# A minibinder for the copper chaperone PCu(A)C

The target is the copper chaperone PCu(A)C from Sphaerotilaceae, or possibly one domain of it: MQALNLNPSRRHWLRLGLGLGLGGLTLLPAARACEFYTDTLRVTHPYCHATDPGATEAVVCMKFDEVSRSDRLVGVTTPVARDAEIAGALARPVVDFLIPAGEETWLHERGTWLRLTGLRQPLHVGRAYPLQLDFEHGGTVLATLTVDYPALRFR

The starting binder has 92 residues: GGFEVSEEMAEELKEKFREKFSKKGSVSDEEVDKAIDRFIKYVRENADKISEEKYEKAIEKAKELIEKASPEDAEIQRHNLFNNLITLLEQQ

The predicted pose of the binder on its target:
């Protein structure tokens, strides 16, 4: 498989594919654009829900799997927020989240999640934003944060 | 030297967590057992850095998280059980 470890040109495609496309592009393999690989793991579907007007924080969720060696998420950078931290059940005032080898691990609003702080703008349904993730062993990946519908009580 | 986790303590821990998740409708004893085995291995490998007090506090806090969880939240906690235990231990 080519491009298991994405290079800048592959990440550039992800950026371009989210900018304008309508209707027809939703039928392309956009689901593959939701997966991002490092040397040690796969990140699947970084997303948040749309934020209320005036919100200063956002809840970001994602899954880690295909984890070949234990790793840690140690940094998060995005143009839409000043900072990030780990929140929820196992909150930390910095980004530091263990991802054990051989397991699926979740950042999720129902457990422990990634919190963007100091939002510079509201996050709107249908938009996507750059999300850089730094891993202790796996390196840096340029992922995409997608904005889903507001959280629904009924699932 | 010092704090050791006996095989009896390990089995009791598995039974406790199986029960906690079962009460939340999130049943996979196999996942629980694997996570506990990995946690105990970690504790044994790092015994010089982990006091009995830290071990007991991490476990108590993990049980509290499960007890407070909705059924849906408990399923996420079961998938993350090993990570949660290690993180709680490190936060001591």
């Amino acid at each position: 498989m080519q491009a298991l470890n994405l290079n800048p040109s592959r990440r550039h495609w992800l950026r371009l594919g989210l900018g304008l496309g309508l209707g027809g592009l939703t039928l392309l393999p956009a689901a593959r654009a939701c997966e991002f690989y490092t040397d040690t793991l796969r990140v699947t579907h970084p997303y948040c829900h749309a934020t209320d007007p005036g919100a200063t924080e956002a809840v970001v969720c994602m899954k880690f799997d295909e984890v070949s060696r234990s790793d840690r998420l140690v940094g998060v950078t995005t143009p839409v927020a000043r900072d990030a931290e780990i929140a929820g059940a196992l909150a930390r005032p910095v980004v530091d989240f263990l991802i054990p080898a051989g397991e699926e691990t979740w950042l999720h609003e129902r457990g422990t999640w990634l919190r963007l702080t100091g939002l510079r703008q509201p996050l709107h349904v249908g938009r996507a934003y750059p999300l850089q993730l730094d891993f202790e062993h796996g390196g840096t990946v340029l992922a995409t944060l997608t904005v889903d519908y507001p959280a629904l009580r009924f699932r | 030297g010092g704090f050791e986790v006996s095989e009896e303590m390990a089995e009791e821990l598995k039974e406790k967590f199986r029960e906690k998740f079962s009460k939340k409708g999130s049943v996979s004893d196999e996942e629980v057992d694997k996570a506990i085995d990995r946690f105990i291995k970690y504790v044994r490998e790092n015994a010089d850095k982990i006091s009995e007090e830290k071990y007991e506090k991490a476990i108590e806090k993990a049980k509290e998280l499960i007890e407070k969880a909705s059924p849906e939240d408990a399923e996420i906690q079961r998938h993350n059980l090993f990570n949660n235990l290690i993180t709680l231990l490190e936060q001591q």

The site combines strands, carrying target residues R72, L98, T105, W106 and H108, with loops that present A89, L90, P100, E103 and R110. The binder meets it mainly through helix 4, with help from R38 on helix 2 and L65 on helix 3. Every structure and binding change here is a computer model's prediction, not a measurement.

## H79Y and T87V

What happens when helix 4 takes H79Y and T87V together? The modelled interaction gets weaker. Binder H79 only grazes target E104 and W106, while T87 rests on target L90; after the substitutions, the binder has no reliable placement. Tyrosine adds bulk and valine removes a hydroxyl, and either could be responsible.

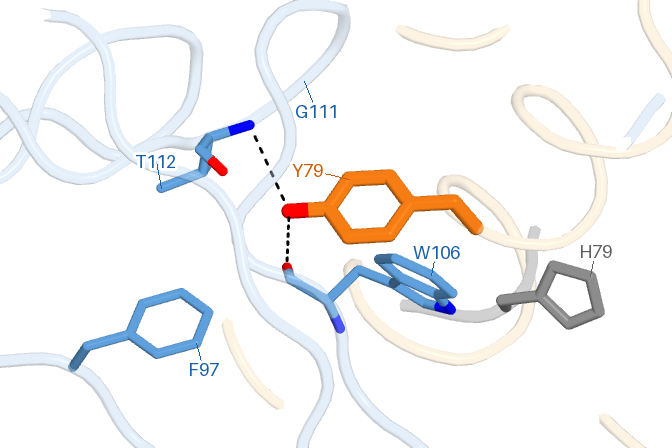
H79Y near target F97, W106 and G111, with the old side chain gray, the new one orange and target residues blue. Only one of the repeated predictions is pictured each time, with dashes for its possible hydrogen bonds; the text goes by what most predictions agree on, which may be fewer bonds.

## S70E and T87Y

How does S70E, in a loop, fare alongside T87Y? This pair weakens the modelled interaction. Binder S70 lies at the edge of target R110, where glutamate might find an opposite charge, but the model settles on no clear arrangement. A tyrosine at 87 may crowd target L90, though the two effects cannot be separated.

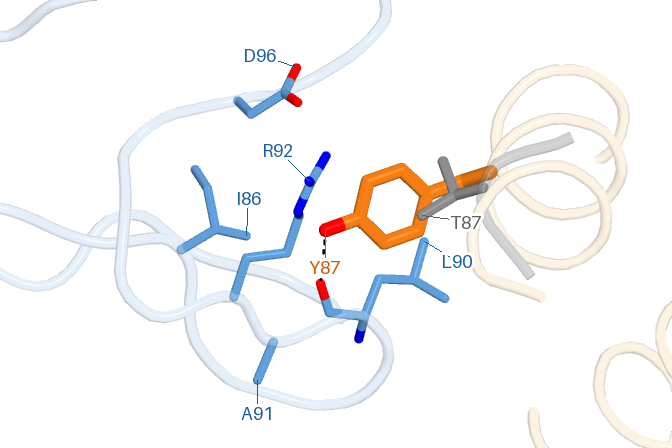
T87Y with target L90, A91 and R92.

## L65F

What does L65F do on helix 3? The predicted interaction is weaker. Leucine sits against target A89, whereas the phenylalanine variant docks uncertainly. Both side chains are hydrophobic, so the ring's size or shape is the likely difficulty.

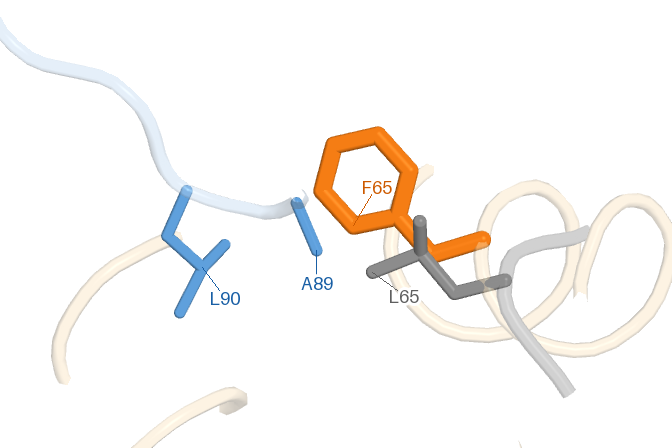
L65F beside target A89 and L90.

## T87E

And T87E on its own? Modelled binding weakens. Threonine's contact with target L90 gives way to an unresolved interface, and a charge beside leucine is plausibly costly. Valine and tyrosine also appear here in weaker variants, suggesting a preference for a small polar residue, but only glutamate is tested alone.

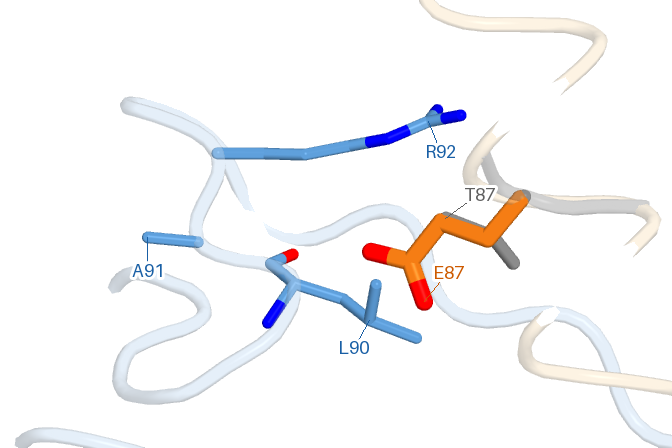
T87E laid onto the earlier design's pose, near target L90, A91 and R92.

## N84W and T87Y

What comes of two aromatics, N84W and T87Y? The result is a weaker modelled interaction. Both original residues touch target L90, and the variant cannot be positioned with confidence. Two large rings about a helical turn apart may overfill the space around that leucine.

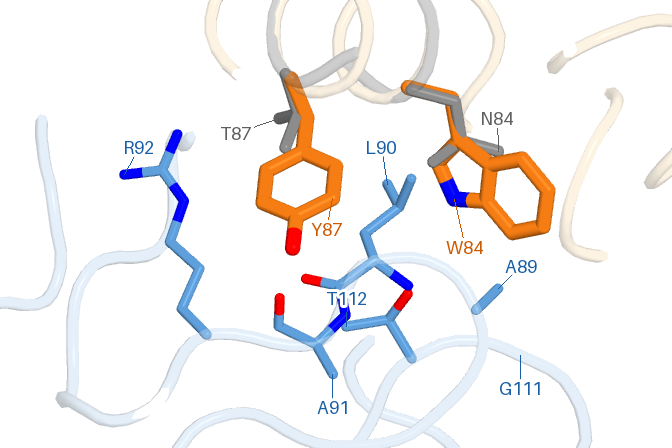
N84W and T87Y laid onto the earlier design's pose, near target A89, L90 and A91.

## E72S and I76N

What follows from E72S with I76N? Predicted binding gets weaker. Binder E72 forms a salt bridge with target R110, and I76 leans on target H108. The substitutions remove a charge and a hydrophobic surface at once, and no dependable pose remains to show which matters more.

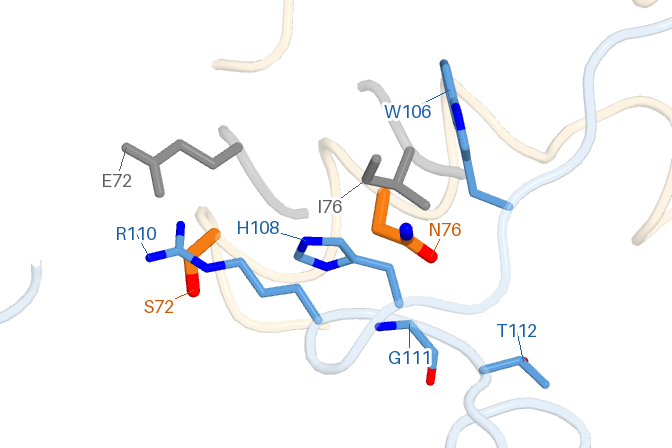
E72S and I76N near target W106, H108 and R110.

## N80I and Q91E

How do N80I and Q91E affect the complex? They weaken the modelled interaction and leave the docking uncertain. Binder N80 touches target T105 and hydrogen-bonds to the backbone of W106, which an isoleucine side chain cannot do. Binder Q91 merely brushes target L90, A91 and R92. The missing hydrogen bond is a reasonable suspect, but it is not isolated.

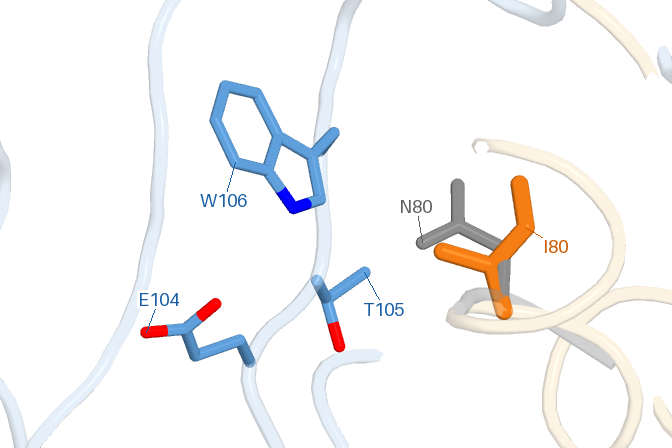
N80I laid onto the earlier design's pose, beside target E104, T105 and W106.

## E72R and D73E

What about the neighbouring substitutions E72R and D73E? The interaction weakens in the model. Both original acids form salt bridges with target R110, while the variant has no trustworthy pose. Arginine may repel R110, and the longer acid at 73 may misplace the remaining negative charge.

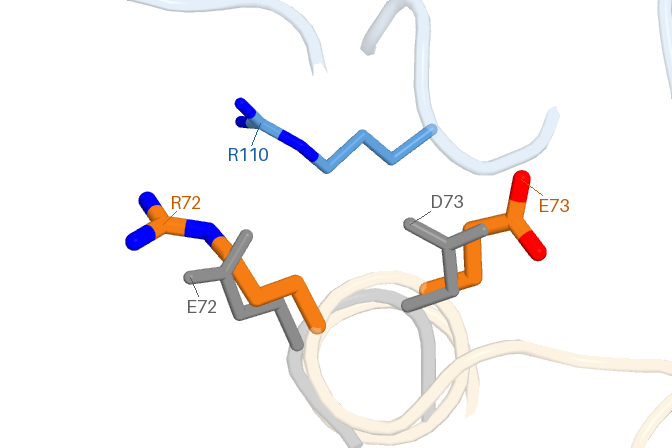
E72R and D73E beside target R110.

## N80Y

What does N80Y do alone? It makes the modelled interaction weaker, with no well-defined complex. Like isoleucine, tyrosine lacks the short amide that suits the backbone of target W106. Together, the two variants suggest that this position needs a compact hydrogen-bonding group.

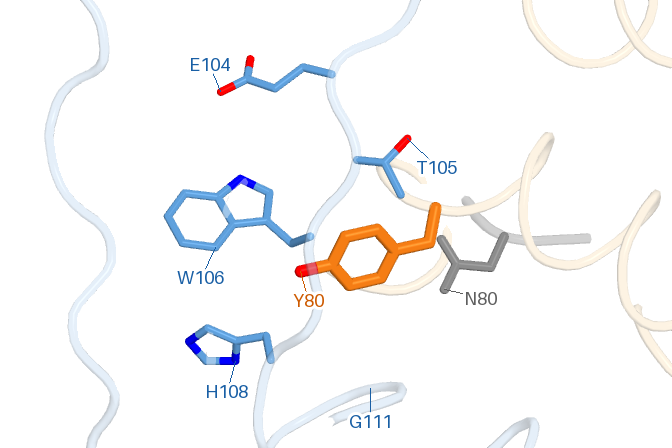
N80Y near target T105, W106 and H108.

## K41E and Q91R

Where do K41E and Q91R lead? The modelled interaction gets much stronger, making this the best design so far. Position 41, on helix 2, has no lasting target contact with either residue. Where Q91 only brushed the loop, binder R91 hydrogen-bonds to the backbone of target L90 and lies against L90 and R92. Its reach may outweigh the like charge of R92, although K41E could contribute indirectly. Both substitutions carry forward.

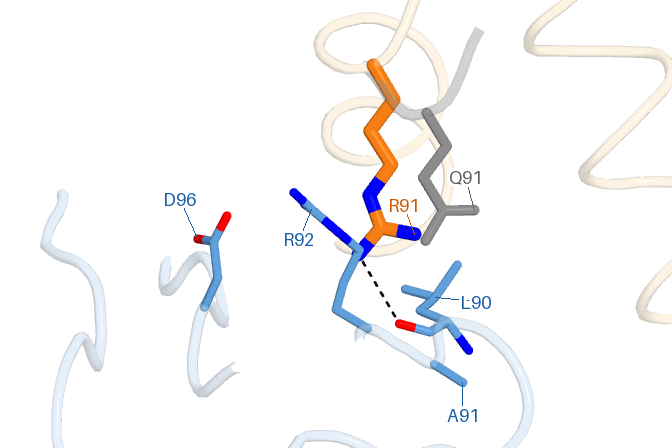
Q91R with target L90, A91, R92 and D96.

## I66V and N84I

What do I66V and N84I bring to that design? Predicted binding becomes far stronger, and both are kept. Position 66, on helix 3, stays clear of the target. Binder I84 touches target L90 less than asparagine did, while binder N83 gains contact with target F97. These contacts hardly explain so large a gain; the helices may sit together better, but neither substitution can be credited alone.

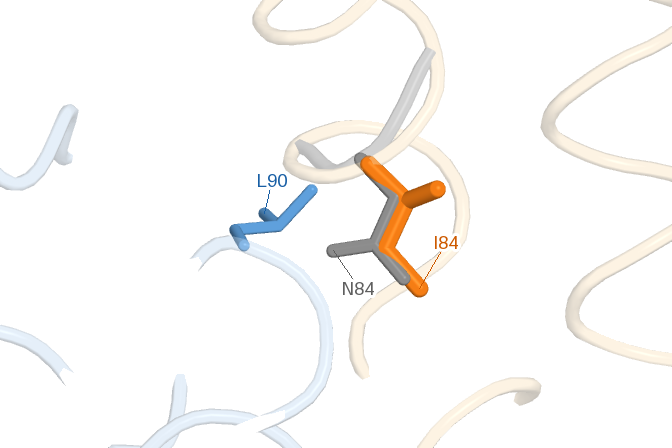
N84I beside target L90.

## K20E and I76A

How does the binder respond to K20E and I76A? The modelled interaction is about the same, so neither is kept. Position 20, on helix 1, makes no steady contact. In the best design so far, I76 touches target H108 and R110; alanine reaches only R110. Binder H79 loses its contacts with target E104 and W106, while binder I86 gains target P100. A large side chain at 76 therefore seems optional in this background.

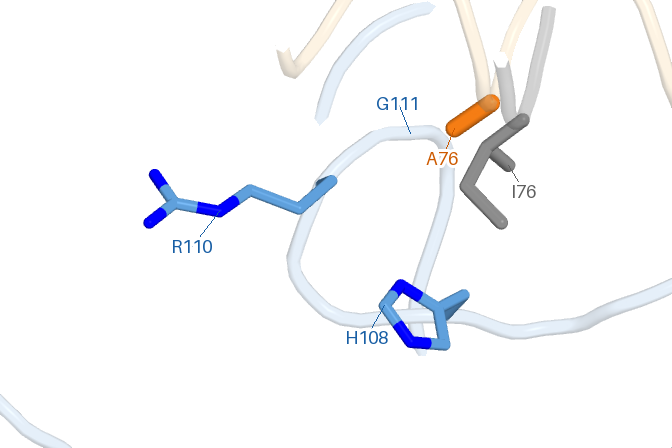
I76A near target H108 and R110.

## K61Q

What does K61Q change on helix 3? Predicted binding holds roughly steady, and lysine stays. Neither side chain maintains contact with the target, which probably explains why removing this charge matters so little.

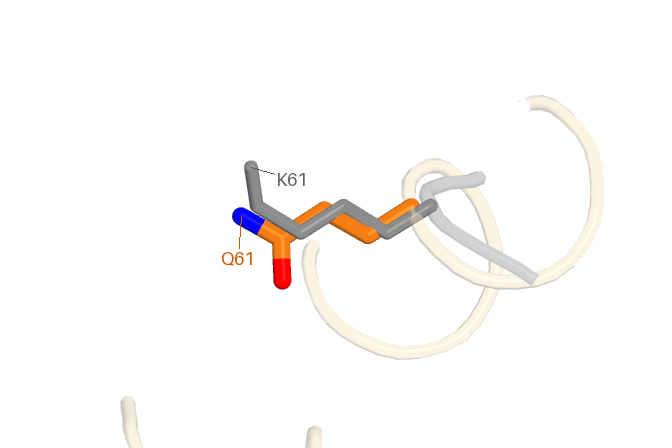
K61Q, with no target residue close enough to be drawn.

## F82A

What is the effect of F82A on helix 4? The modelled interaction gets stronger, and the variant becomes the best design so far. Alanine still touches target P100 and E103, as phenylalanine did. Binder K34 gains a hydrogen bond to the backbone of target G102, and binder I86 reaches P100. Meanwhile binder R38 loses its packing and salt bridge with E103, and L65 leaves target A89. Removing the ring may let the binder settle more comfortably against this loop.

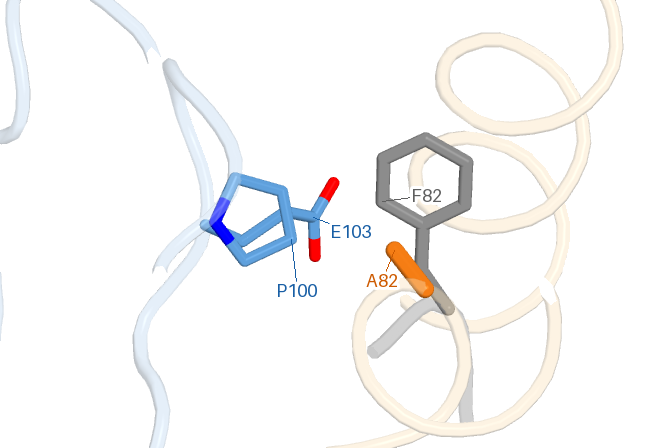
F82A beside target P100 and E103.

## E72I and L88F

What results from E72I with L88F? The modelled interaction is essentially unchanged, and neither substitution carries forward. Binder E72 by now touches target R110 without a salt bridge, and isoleucine preserves that contact. F88 rests on target L90 as leucine did. Binder L65 regains target A89, while I86 loses P100. The charge at 72 appears dispensable here, perhaps because D73 remains to pair with R110.

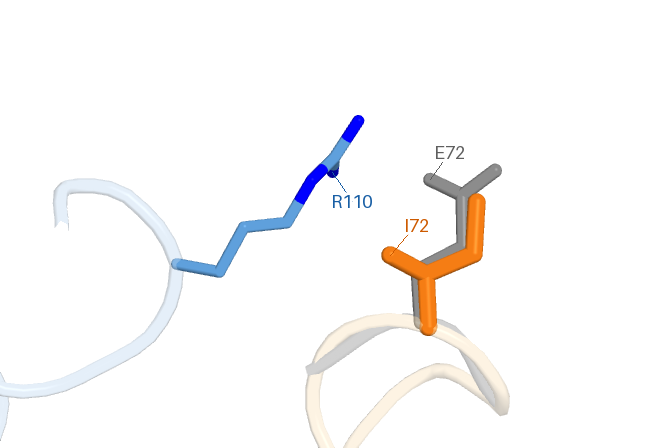
E72I beside target R110.

## N83R and E90I

How do N83R and E90I fare? The modelled interaction gets much weaker, and no convincing pose emerges. Binder N83 nestles among target F97, P100 and T105 and hydrogen-bonds to the backbone of L98; arginine may be too long for that space. Binder E90 forms a salt bridge with target R72, which isoleucine cannot supply. Either loss, or both, could account for the drop.

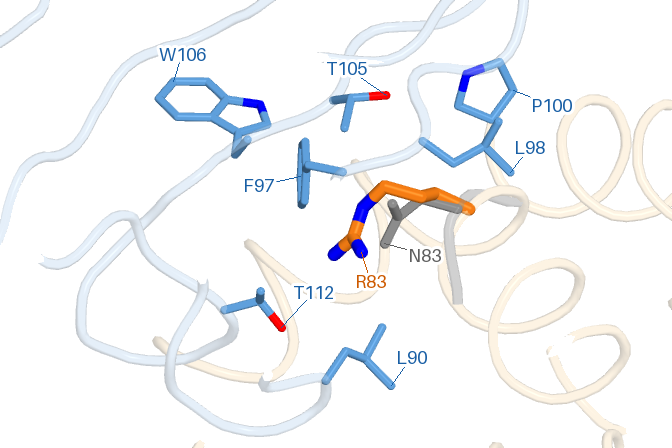
N83R near target F97, L98, P100 and T105.

## The overall best design

The best design carries K41E, I66V, F82A, N84I and Q91R: GGFEVSEEMAEELKEKFREKFSKKGSVSDEEVDKAIDRFIEYVRENADKISEEKYEKAIEKAKELVEKASPEDAEIQRHNLANILITLLERQ

Its modelled interaction is far stronger than that of the starting binder, and its interface is predicted with confidence.

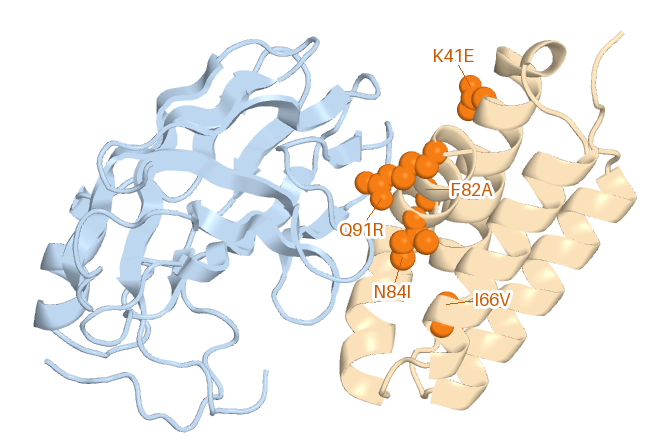
The whole final complex, with the target pale blue, the binder pale orange and side chains that differ from the start shown as orange spheres.

## What this target wants from a binder

The predictions favor a helix that offers short amides to the target's strands: binder N80 to the backbone of W106, and N83 to that of L98. Acids flank this centre, with binder D73 paired to target R110 and binder E90 to target R72, though neither acid is tested alone.

Around target L90, the favored arrangement has threonine at binder position 87, a hydrophobic residue at 88 and arginine at 91. Isoleucine at 84 belongs to a large predicted gain but makes little direct contact. Near target P100, alanine at 82 is preferred to phenylalanine, with binder I86 packing alongside and K34 and R38 hydrogen-bonding to the loop's backbone.

Binder positions 72 and 76 appear more flexible, accepting isoleucine and alanine respectively in the improved designs. The predictions argue against aromatic bulk at 65 and 80 and an acid at 87. Less directly, they discourage large rings at 84 and 87, a positive charge facing target R110, and giving up binder N83 and E90 together.